Designing a minibinder for a LysR-type helix-turn-helix protein

The surface covered by the binder was a stretch of hydrophobic helix faces, bordered by loops and several arginines. It belongs to an HTH lysR-type domain-containing protein from Cupriavidus, and the sequence used may be just one domain of it.

Target sequence: MWSTHPPRKPDPPGSTPAPERERYTVALPVRPPEDFQHHNPPIRHVNTGHLRRFILLMQFRSAIAAERHSGIRAACILYATRRIEERLGVVLFIRESNQMLPTPAAIRLYPCAVRLLAMWDTIIEDSHARSRNQAPTDE

Starting binder, 74 residues: MDDEEEKFYKKFPKPIQKMVKAVRKFKKAIEEAEENGADEKEVEKAFKKLEEVFNELIELLLKIFIEENKKEEQ

Predicted starting complex, target first:
């Protein structure tokens, strides 16, 4: 199920990331985590959610630090990254002490993932901006 | 859509043309839902199609990346 609520107001300023804009009467679907459902699409498919979590791990080198920044559970970040590793047949991170060290494969994948997500985000934002015919008014 | 704009799109690889079509369908679904009192099922359907098409682009790039990594492992 996608969002059960209309868009929400932005959170107060602080250390949290800027929230998604709350200007829609039409909620965008949220992809559920890969799990146990019998009739879900193949769970081995890499999607934008997997790429976002990979990017977070690249930026913070720690799933816990990434969770603190994003609010996404560390376990979900690690799981999504493992899904990409399984799909590619490569190792993207090596655990060392309290950090995740990226491999050469992760370093090469990172700019591609960033560009793909930037394209996706632009497409989604542009679609909403045109359909609403006005700029968001929150904030 | 203009004849010039359509000719421009035909120069792109087919996965990009497919993506453009999916984006247009999604934008239309949103506009119609907001003007006509929202059939959110049509927006969800168009969004899922858009997501499918975009995931196909992701898969294409990952396959290219996988092939490059295999060559470098020699």
């Amino acid at each position: 199920m996608w969002s059960t609520h209309p868009p929400r107001k932005p959170d107060p300023p602080g250390s949290t990331p800027a929230p998604e804009r709350e200007r829609y009467t039409v909620a965008l679907p949220v992809r559920p985590p890969e799990d146990f459902q019998h009739h879900n699409p193949p769970i081995r498919h890499v999607n934008t959610g997997h790429l976002r979590r990979f990017i977070l791990l690249m930026q913070f080198r720690s799933a816990i630090a990434a969770e603190r920044h994003s609010g996404i559970r560390a376990a979900c970040i690690l799981y999504a990254t493992r899904r990409i590793e399984e799909r590619l047949g490569v190792v993207l991170f090596i655990r060392e002490s309290n950090q995740m060290l990226p491999t050469p494969a992760a370093i090469r994948l990172y700019p591609c993932a960033v560009r793909l997500l930037a394209m996706w985000d632009t497409i989604i934002e542009d679609s909403h901006a045109r359909s609403r015919n006005q700029a968001p008014t929150d904030e | 859509m203009d004849d010039e704009e359509e000719k421009f799109y035909k120069k792109f690889p087919k996965p990009i043309q497919k993506m453009v079509k999916a984006v247009r369908k999604f934008k239309k679904a949103i506009e119609e839902a907001e003007e006509n009192g929202a059939d959110e099922k049509e927006v969800e359907k168009a969004f899922k199609k858009l997501e499918e098409v975009f995931n196909e682009l992701i898969e294409l790039l990952l396959k290219i990346f996988i092939e490059e990594n295999k060559k470098e492992e020699q």

The binder's second helix lay against the target around Ile123 and Ser127. Its third helix ran from the target's Val26, past Trp120 and Leu116, to Leu88 and Arg108. Nothing was measured in a laboratory: all structures and outcomes were computed. Each variant was made from the running best and compared with it, and every replacement was in the binder.

1. The first variant combined E31G in helix 2 with L50E, F65M and I66L in helix 3, and was predicted to bind far worse. Glu31 had rested on the target's Ser131, Leu50 on Trp120, Phe65 on Arg108 and Leu109, and Ile66 on Leu88. The variant could not be placed reliably. A charge beside the tryptophan or a glycine within a helix may have been costly, but neither was tested alone.

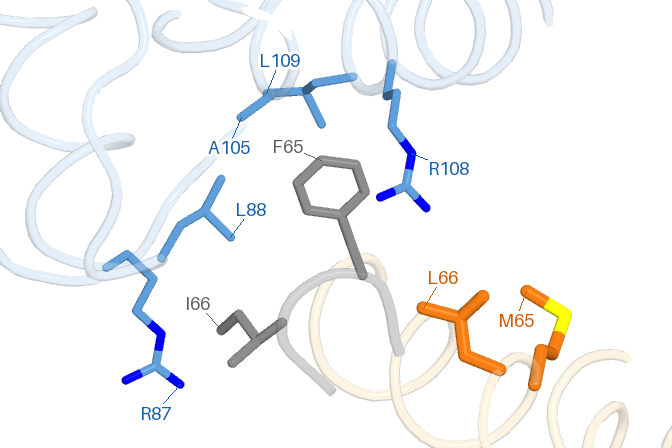
F65M and I66L, laid onto the earlier pose near target Leu88, Arg108 and Leu109, with old side chains gray, new ones orange and target residues blue. In every panel, a dashed line is a polar contact in that particular model; some don't hold up in repeat predictions, and the text doesn't count them.

2. With K27A and E34V in helix 2 and E51K and F54L in helix 3, the modelled interaction got much weaker. Ala27 lost the lysine's salt bridge to the target's Asp126, Val34 moved from Val26 to Ser131, and Lys51 left Trp120. Phe54 had sat among the target's Thr48, Leu116, Met119 and Trp120, whereas leucine reached only Trp120 and Ile124. The whole binder shifted, perhaps because that site was poorly filled.

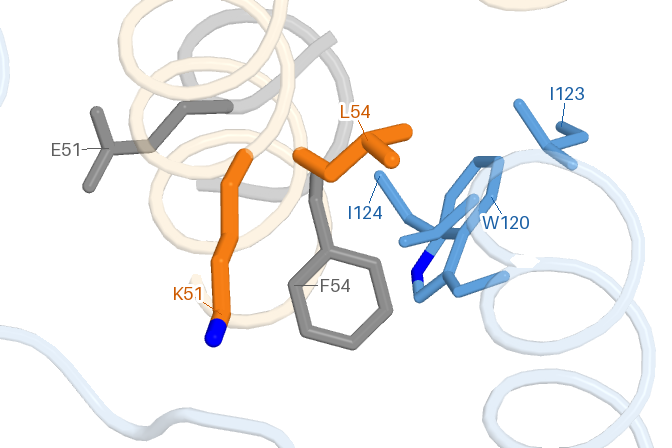
F54L and E51K near target Trp120, Ile123 and Ile124, with the old binder laid onto the new pose.

3. F54T, alone in the middle of helix 3, was predicted to bind far worse. No dependable arrangement of the complex emerged. Threonine is small and partly polar, so it probably could not replace the ring's broad contact with the target's Leu116, Met119 and Trp120.

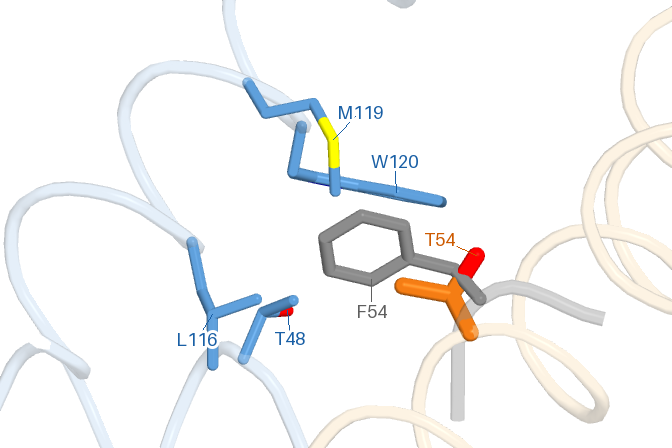
F54T with target Thr48, Leu116, Met119 and Trp120.

4. E31I in helix 2 and E68A in helix 3 left predicted binding about the same. Isoleucine only grazed the target's Ser131, where glutamate had packed, and position 68 had no lasting contact in either form. Neither glutamate seemed essential, and the starting design remained the running best.

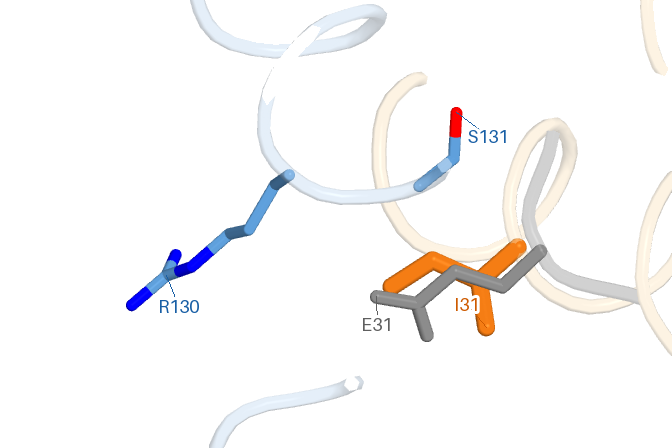
E31I beside target Arg130 and Ser131.

5. F54I made the modelled interaction much weaker. As with threonine, the binder found no trustworthy placement. Isoleucine is thoroughly hydrophobic, so greasiness alone did not satisfy the site beside the target's Trp120. The size and flat shape of phenylalanine probably mattered.

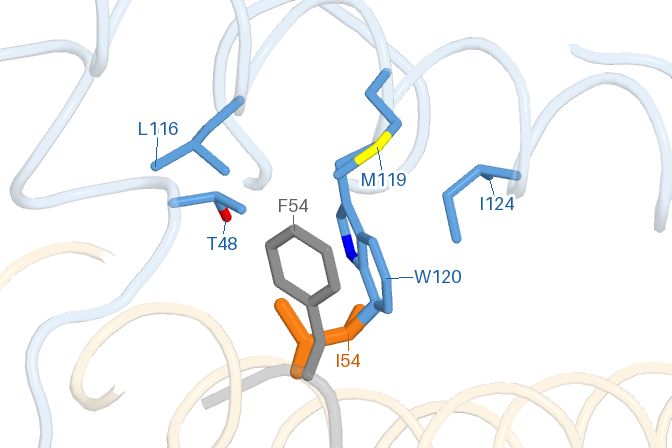
F54I among target Thr48, Leu116, Met119, Trp120 and Ile124.

6. The variant carrying L61D, in helix 3, was predicted to bind better. Leucine had only brushed the target's Leu116. Aspartate packed against it and formed a salt bridge with the target's Arg115, suggesting that this border position could use a charge better than a loosely fitted hydrocarbon. This variant became the running best.

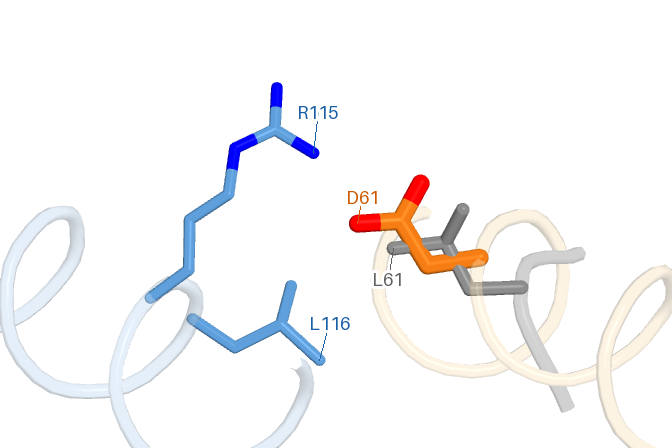
L61D with target Arg115 and Leu116.

7. After F47R and N69A, both in helix 3, the modelled interaction got weaker. Phe47 had lain on the target's Trp120 and Ile124, but arginine found no stable partner. Ala69 could not make asparagine's hydrogen bond to the target's Arg108. The binder also shifted, taking its Phe54 away from Leu116. A charge may have been unwelcome beside the hydrophobic patch, though the two effects could not be separated.

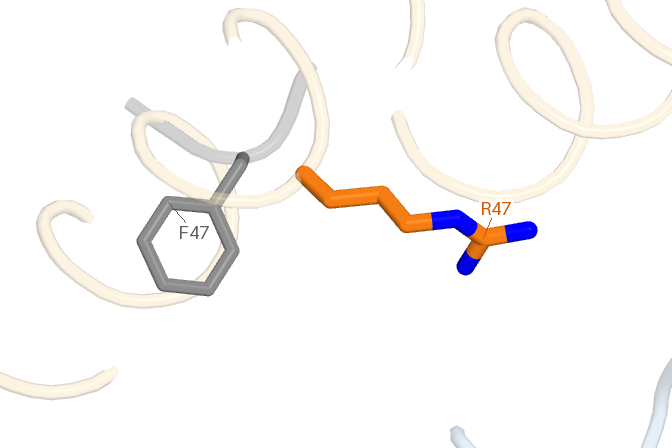
F47R, with the old binder laid onto the new pose and no target residue near enough to draw.

8. E4K in helix 1 and F65V in helix 3 strengthened the modelled interaction. Position 4 made no steady contact before or after. Valine kept phenylalanine's contacts with the target's Arg108 and Leu109 and exchanged Ala105 for Cys112, while the binder's Leu62 gained Leu109 and Cys112. The smaller side chain may have let the helix settle closer, although its share was not isolated. Both replacements entered the running best.

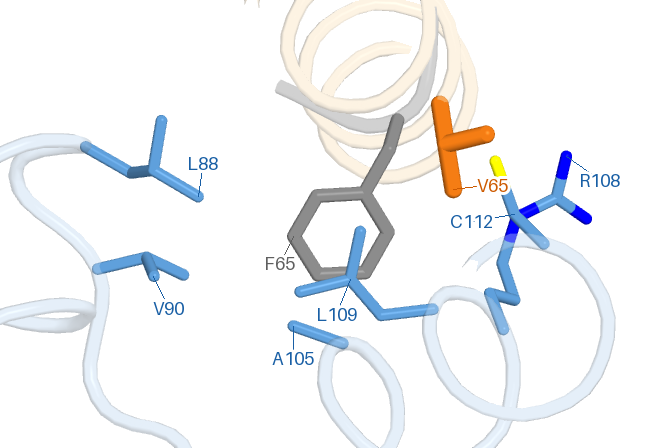
F65V near target Ala105, Arg108, Leu109 and Cys112.

9. E40M and E72A, at opposite ends of helix 3, gave a variant predicted to bind worse. Glu40 had had no regular partner, and methionine just skimmed the target's Val26 and Ala27. Ala72 gave up a salt bridge to the target's Arg108, and another from the binder's Glu68 also disappeared. Losing these charge pairs was the likelier cause.

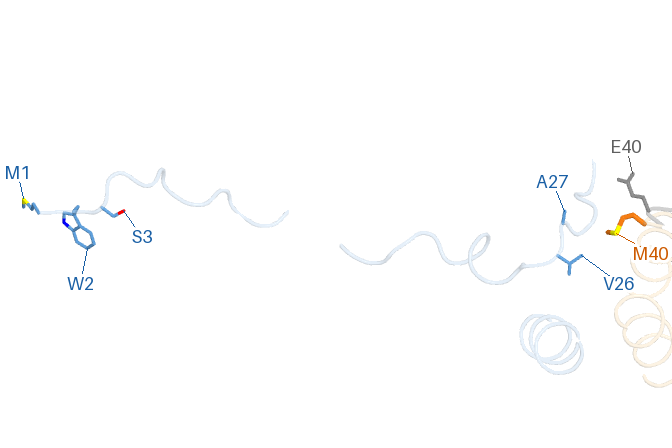
E40M near target Met1, Trp2, Ser3, Val26 and Ala27.

10. F26Y and E35H in helix 2, with E59L and N69L in helix 3, improved predicted binding. Tyr26 stayed on the target's Ser127, left Leu28 and hydrogen-bonded to His128, a use for its added hydroxyl. Position 35 remained out of contact. Leu59 packed on the target's Arg87 without the former salt bridge or His45 contact, and Leu69 kept Ala105 but left Arg108. The new hydrogen bond plausibly helped, but credit belonged to the group, and all four were carried forward.

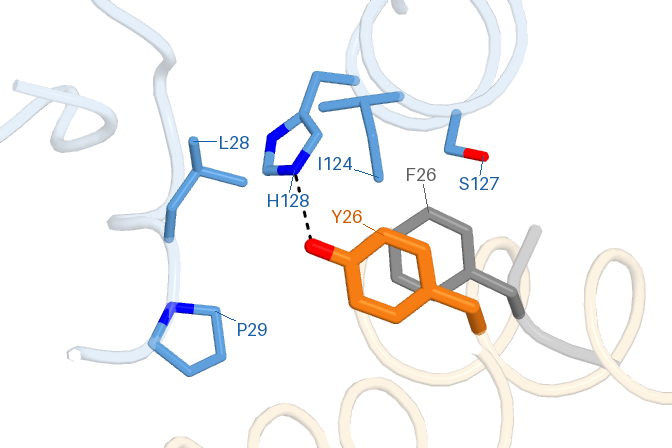
F26Y with target Leu28, Pro29, Ile124, Ser127 and His128.

11. Four replacements in helix 3, N55I, D61V, L62M and I66R, made the modelled interaction far weaker. Ile55 traded the target's His45 for Val46 and Leu51, Val61 moved from Leu116 to Cys112, and Met62 from Cys112 to Val90. Arg66 hydrogen-bonded to the backbone of the target's Leu88 but lost isoleucine's packing on Val90 and Leu109. The binder shifted and helix 2 lost contacts, so the new interactions apparently came at the expense of the overall fit.

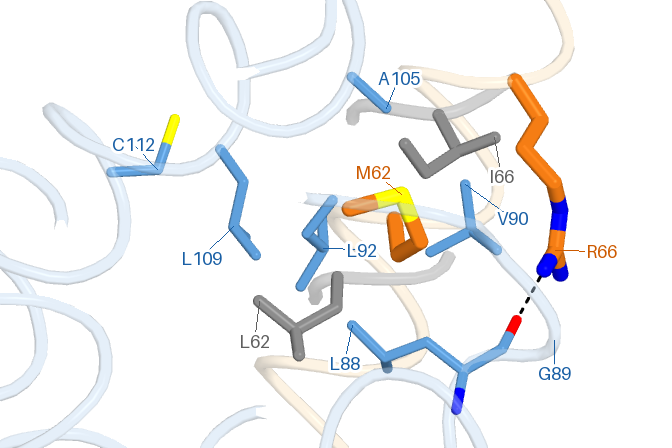
L62M and I66R near target Leu88, Val90, Leu109 and Cys112.

12. K18R, in helix 2, made no real difference to predicted binding. It preserved the positive charge at a position where neither side chain engaged the target, and it was not kept.

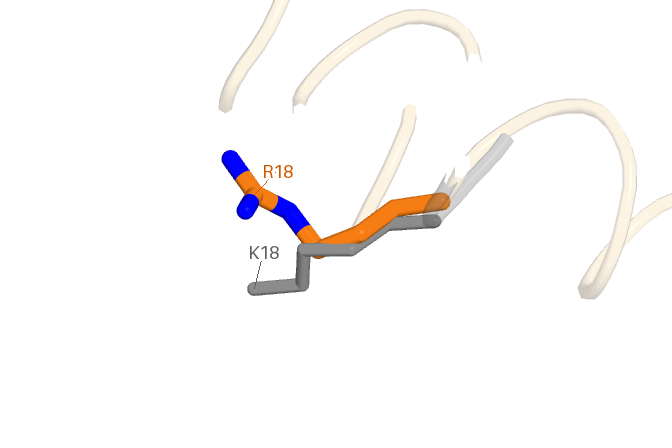
K18R, with no target residue close enough to be shown.

13. The variant with M19F and E34F in helix 2 and L50T and I58L in helix 3 was predicted to bind much worse. Met19 had lightly touched the target's Ile123, Glu34 had met Thr25 and Val26, and Leu50 had covered Trp120. Ile58 had nestled among the target's Val46, Asn47, Thr48, Leu51 and Leu116. No reliable complex was obtained, leaving the cause open, although as in variant 1 a polar residue had displaced Leu50.

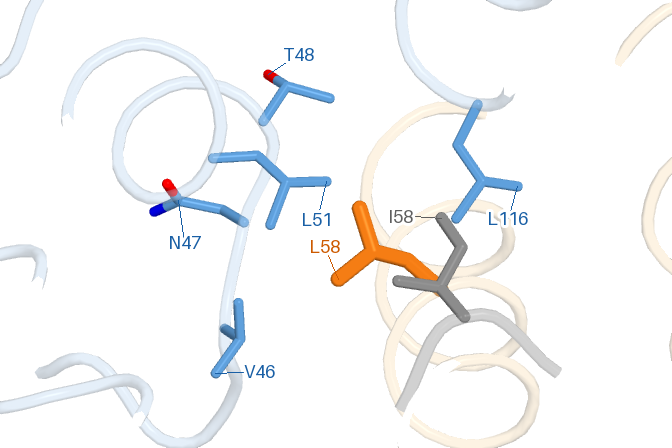
I58L with target Val46, Asn47, Thr48, Leu51 and Leu116.

14. With K70R, late in helix 3, the modelled interaction was essentially unchanged. Neither residue held on to the target. The distant salt bridge from the binder's Lys27 to the target's Asp126 dropped out without evident cost, and the running best stood.

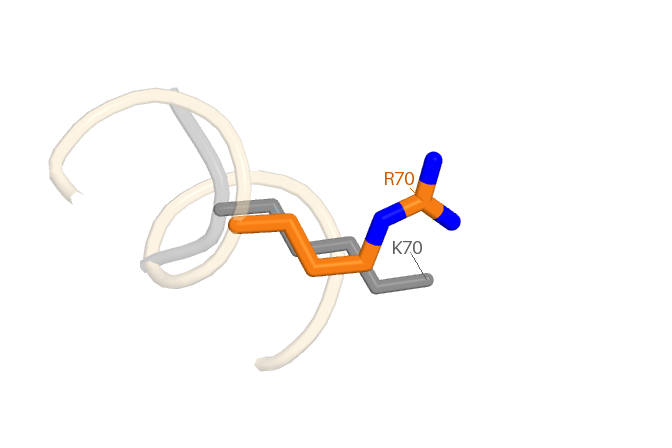
K70R, with no target residue within drawing range.

15. I30V in helix 2, together with E51S, N55H and L57V in helix 3, weakened predicted binding. Val30 retained the target's His128 but lost Val26 and Ser127, and Ser51 scarcely reached Trp120. His55 kept the contacts with the target's His45 and Asn47, while Val57 lost a faint one with Met119. Three side chains had become shorter, which probably thinned the packing.

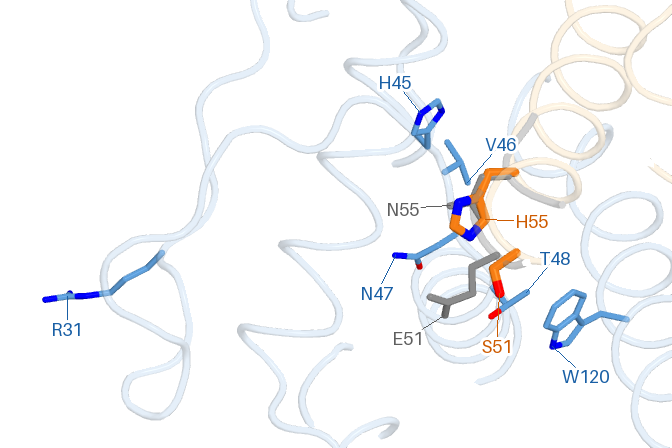
N55H and E51S near target Arg31, His45, Asn47 and Trp120.

16. R24E in helix 2 and F47G in helix 3 were together predicted to bind about as well as the running best. Position 24 stayed clear of the target. Glycine abandoned the ring's contacts with the target's Pro29, Trp120 and Ile124, and helix 2 lost its hold on Thr25 and Val26. The contacts did not explain why this cost so little. Neither replacement was kept.

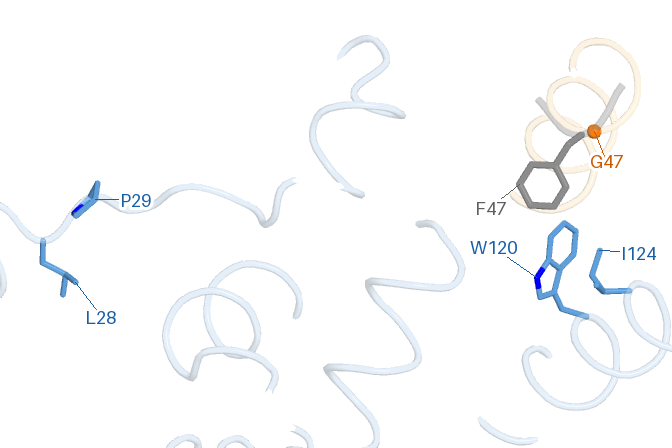
F47G with target Leu28, Pro29, Trp120 and Ile124.

17. R24E alone also left the modelled interaction much as it was, and was not retained. The charge reversal lay outside the interface. It was therefore unlikely to have hidden a large penalty in variant 16, implying that the binder's Phe47 was dispensable in this background.

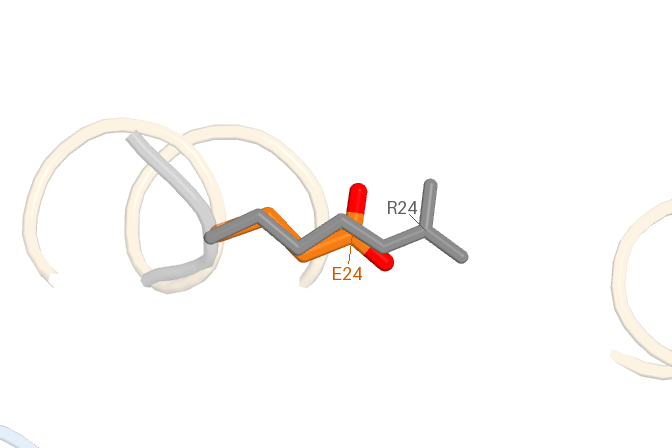
R24E, with no target residue near enough to appear.

18. K27Q in helix 2, with E44Q, I58L and L62I in helix 3, was predicted to bind worse. Gln27 lost the salt bridge to the target's Asp126 and leaned on Ser127 and Arg130, while Gln44 left Pro29. Leu58 lost the target's Asn47, and Ile62 lost Cys112. Leucine and isoleucine differ only in branching, so shape may have mattered here, but any of the four could have contributed.

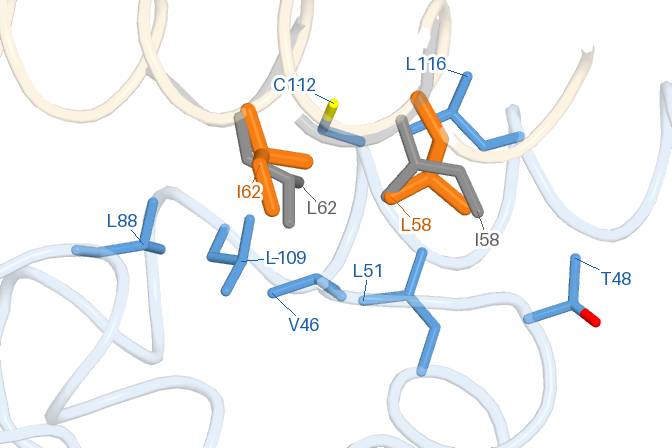
I58L and L62I among target Val46, Thr48, Leu51, Leu88, Leu109, Cys112 and Leu116.

The best design overall was variant 10, which carried E4K, F26Y, E35H, E59L, L61D, F65V and N69L and was predicted to bind far better than the start.

Final binder sequence: MDDKEEKFYKKFPKPIQKMVKAVRKYKKAIEEAEHNGADEKEVEKAFKKLEEVFNELILLDLKIVIEELKKEEQ

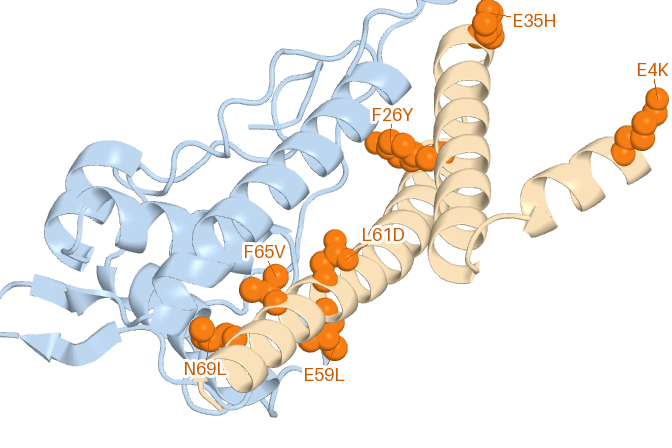
The whole final complex, with the target pale blue, the binder pale orange and side chains that differ from the start as orange spheres.

The predictions favored an interface carried by the hydrophobic face of binder helix 3. The clearest requirement was phenylalanine at 54, against the target's Thr48, Leu116, Met119 and Trp120. Combined replacements gave less direct support for Leu50 on Trp120, Ile58 by the loop containing Val46, and Leu62, a compact Val65 and Ile66 around the target's Leu109.

At the borders, the predictions favored polar partners: Tyr26 for the target's His128, Glu72 for Arg108, and aspartate at 61, although its salt bridge to Arg115 did not persist in the final model. Binder positions 18, 24 and 70 tolerated the replacements tried. The changes to avoid were smaller side chains at 54 and, more tentatively, polar residues at 50, arginine at 47 or 66, and shortening several contact residues at once.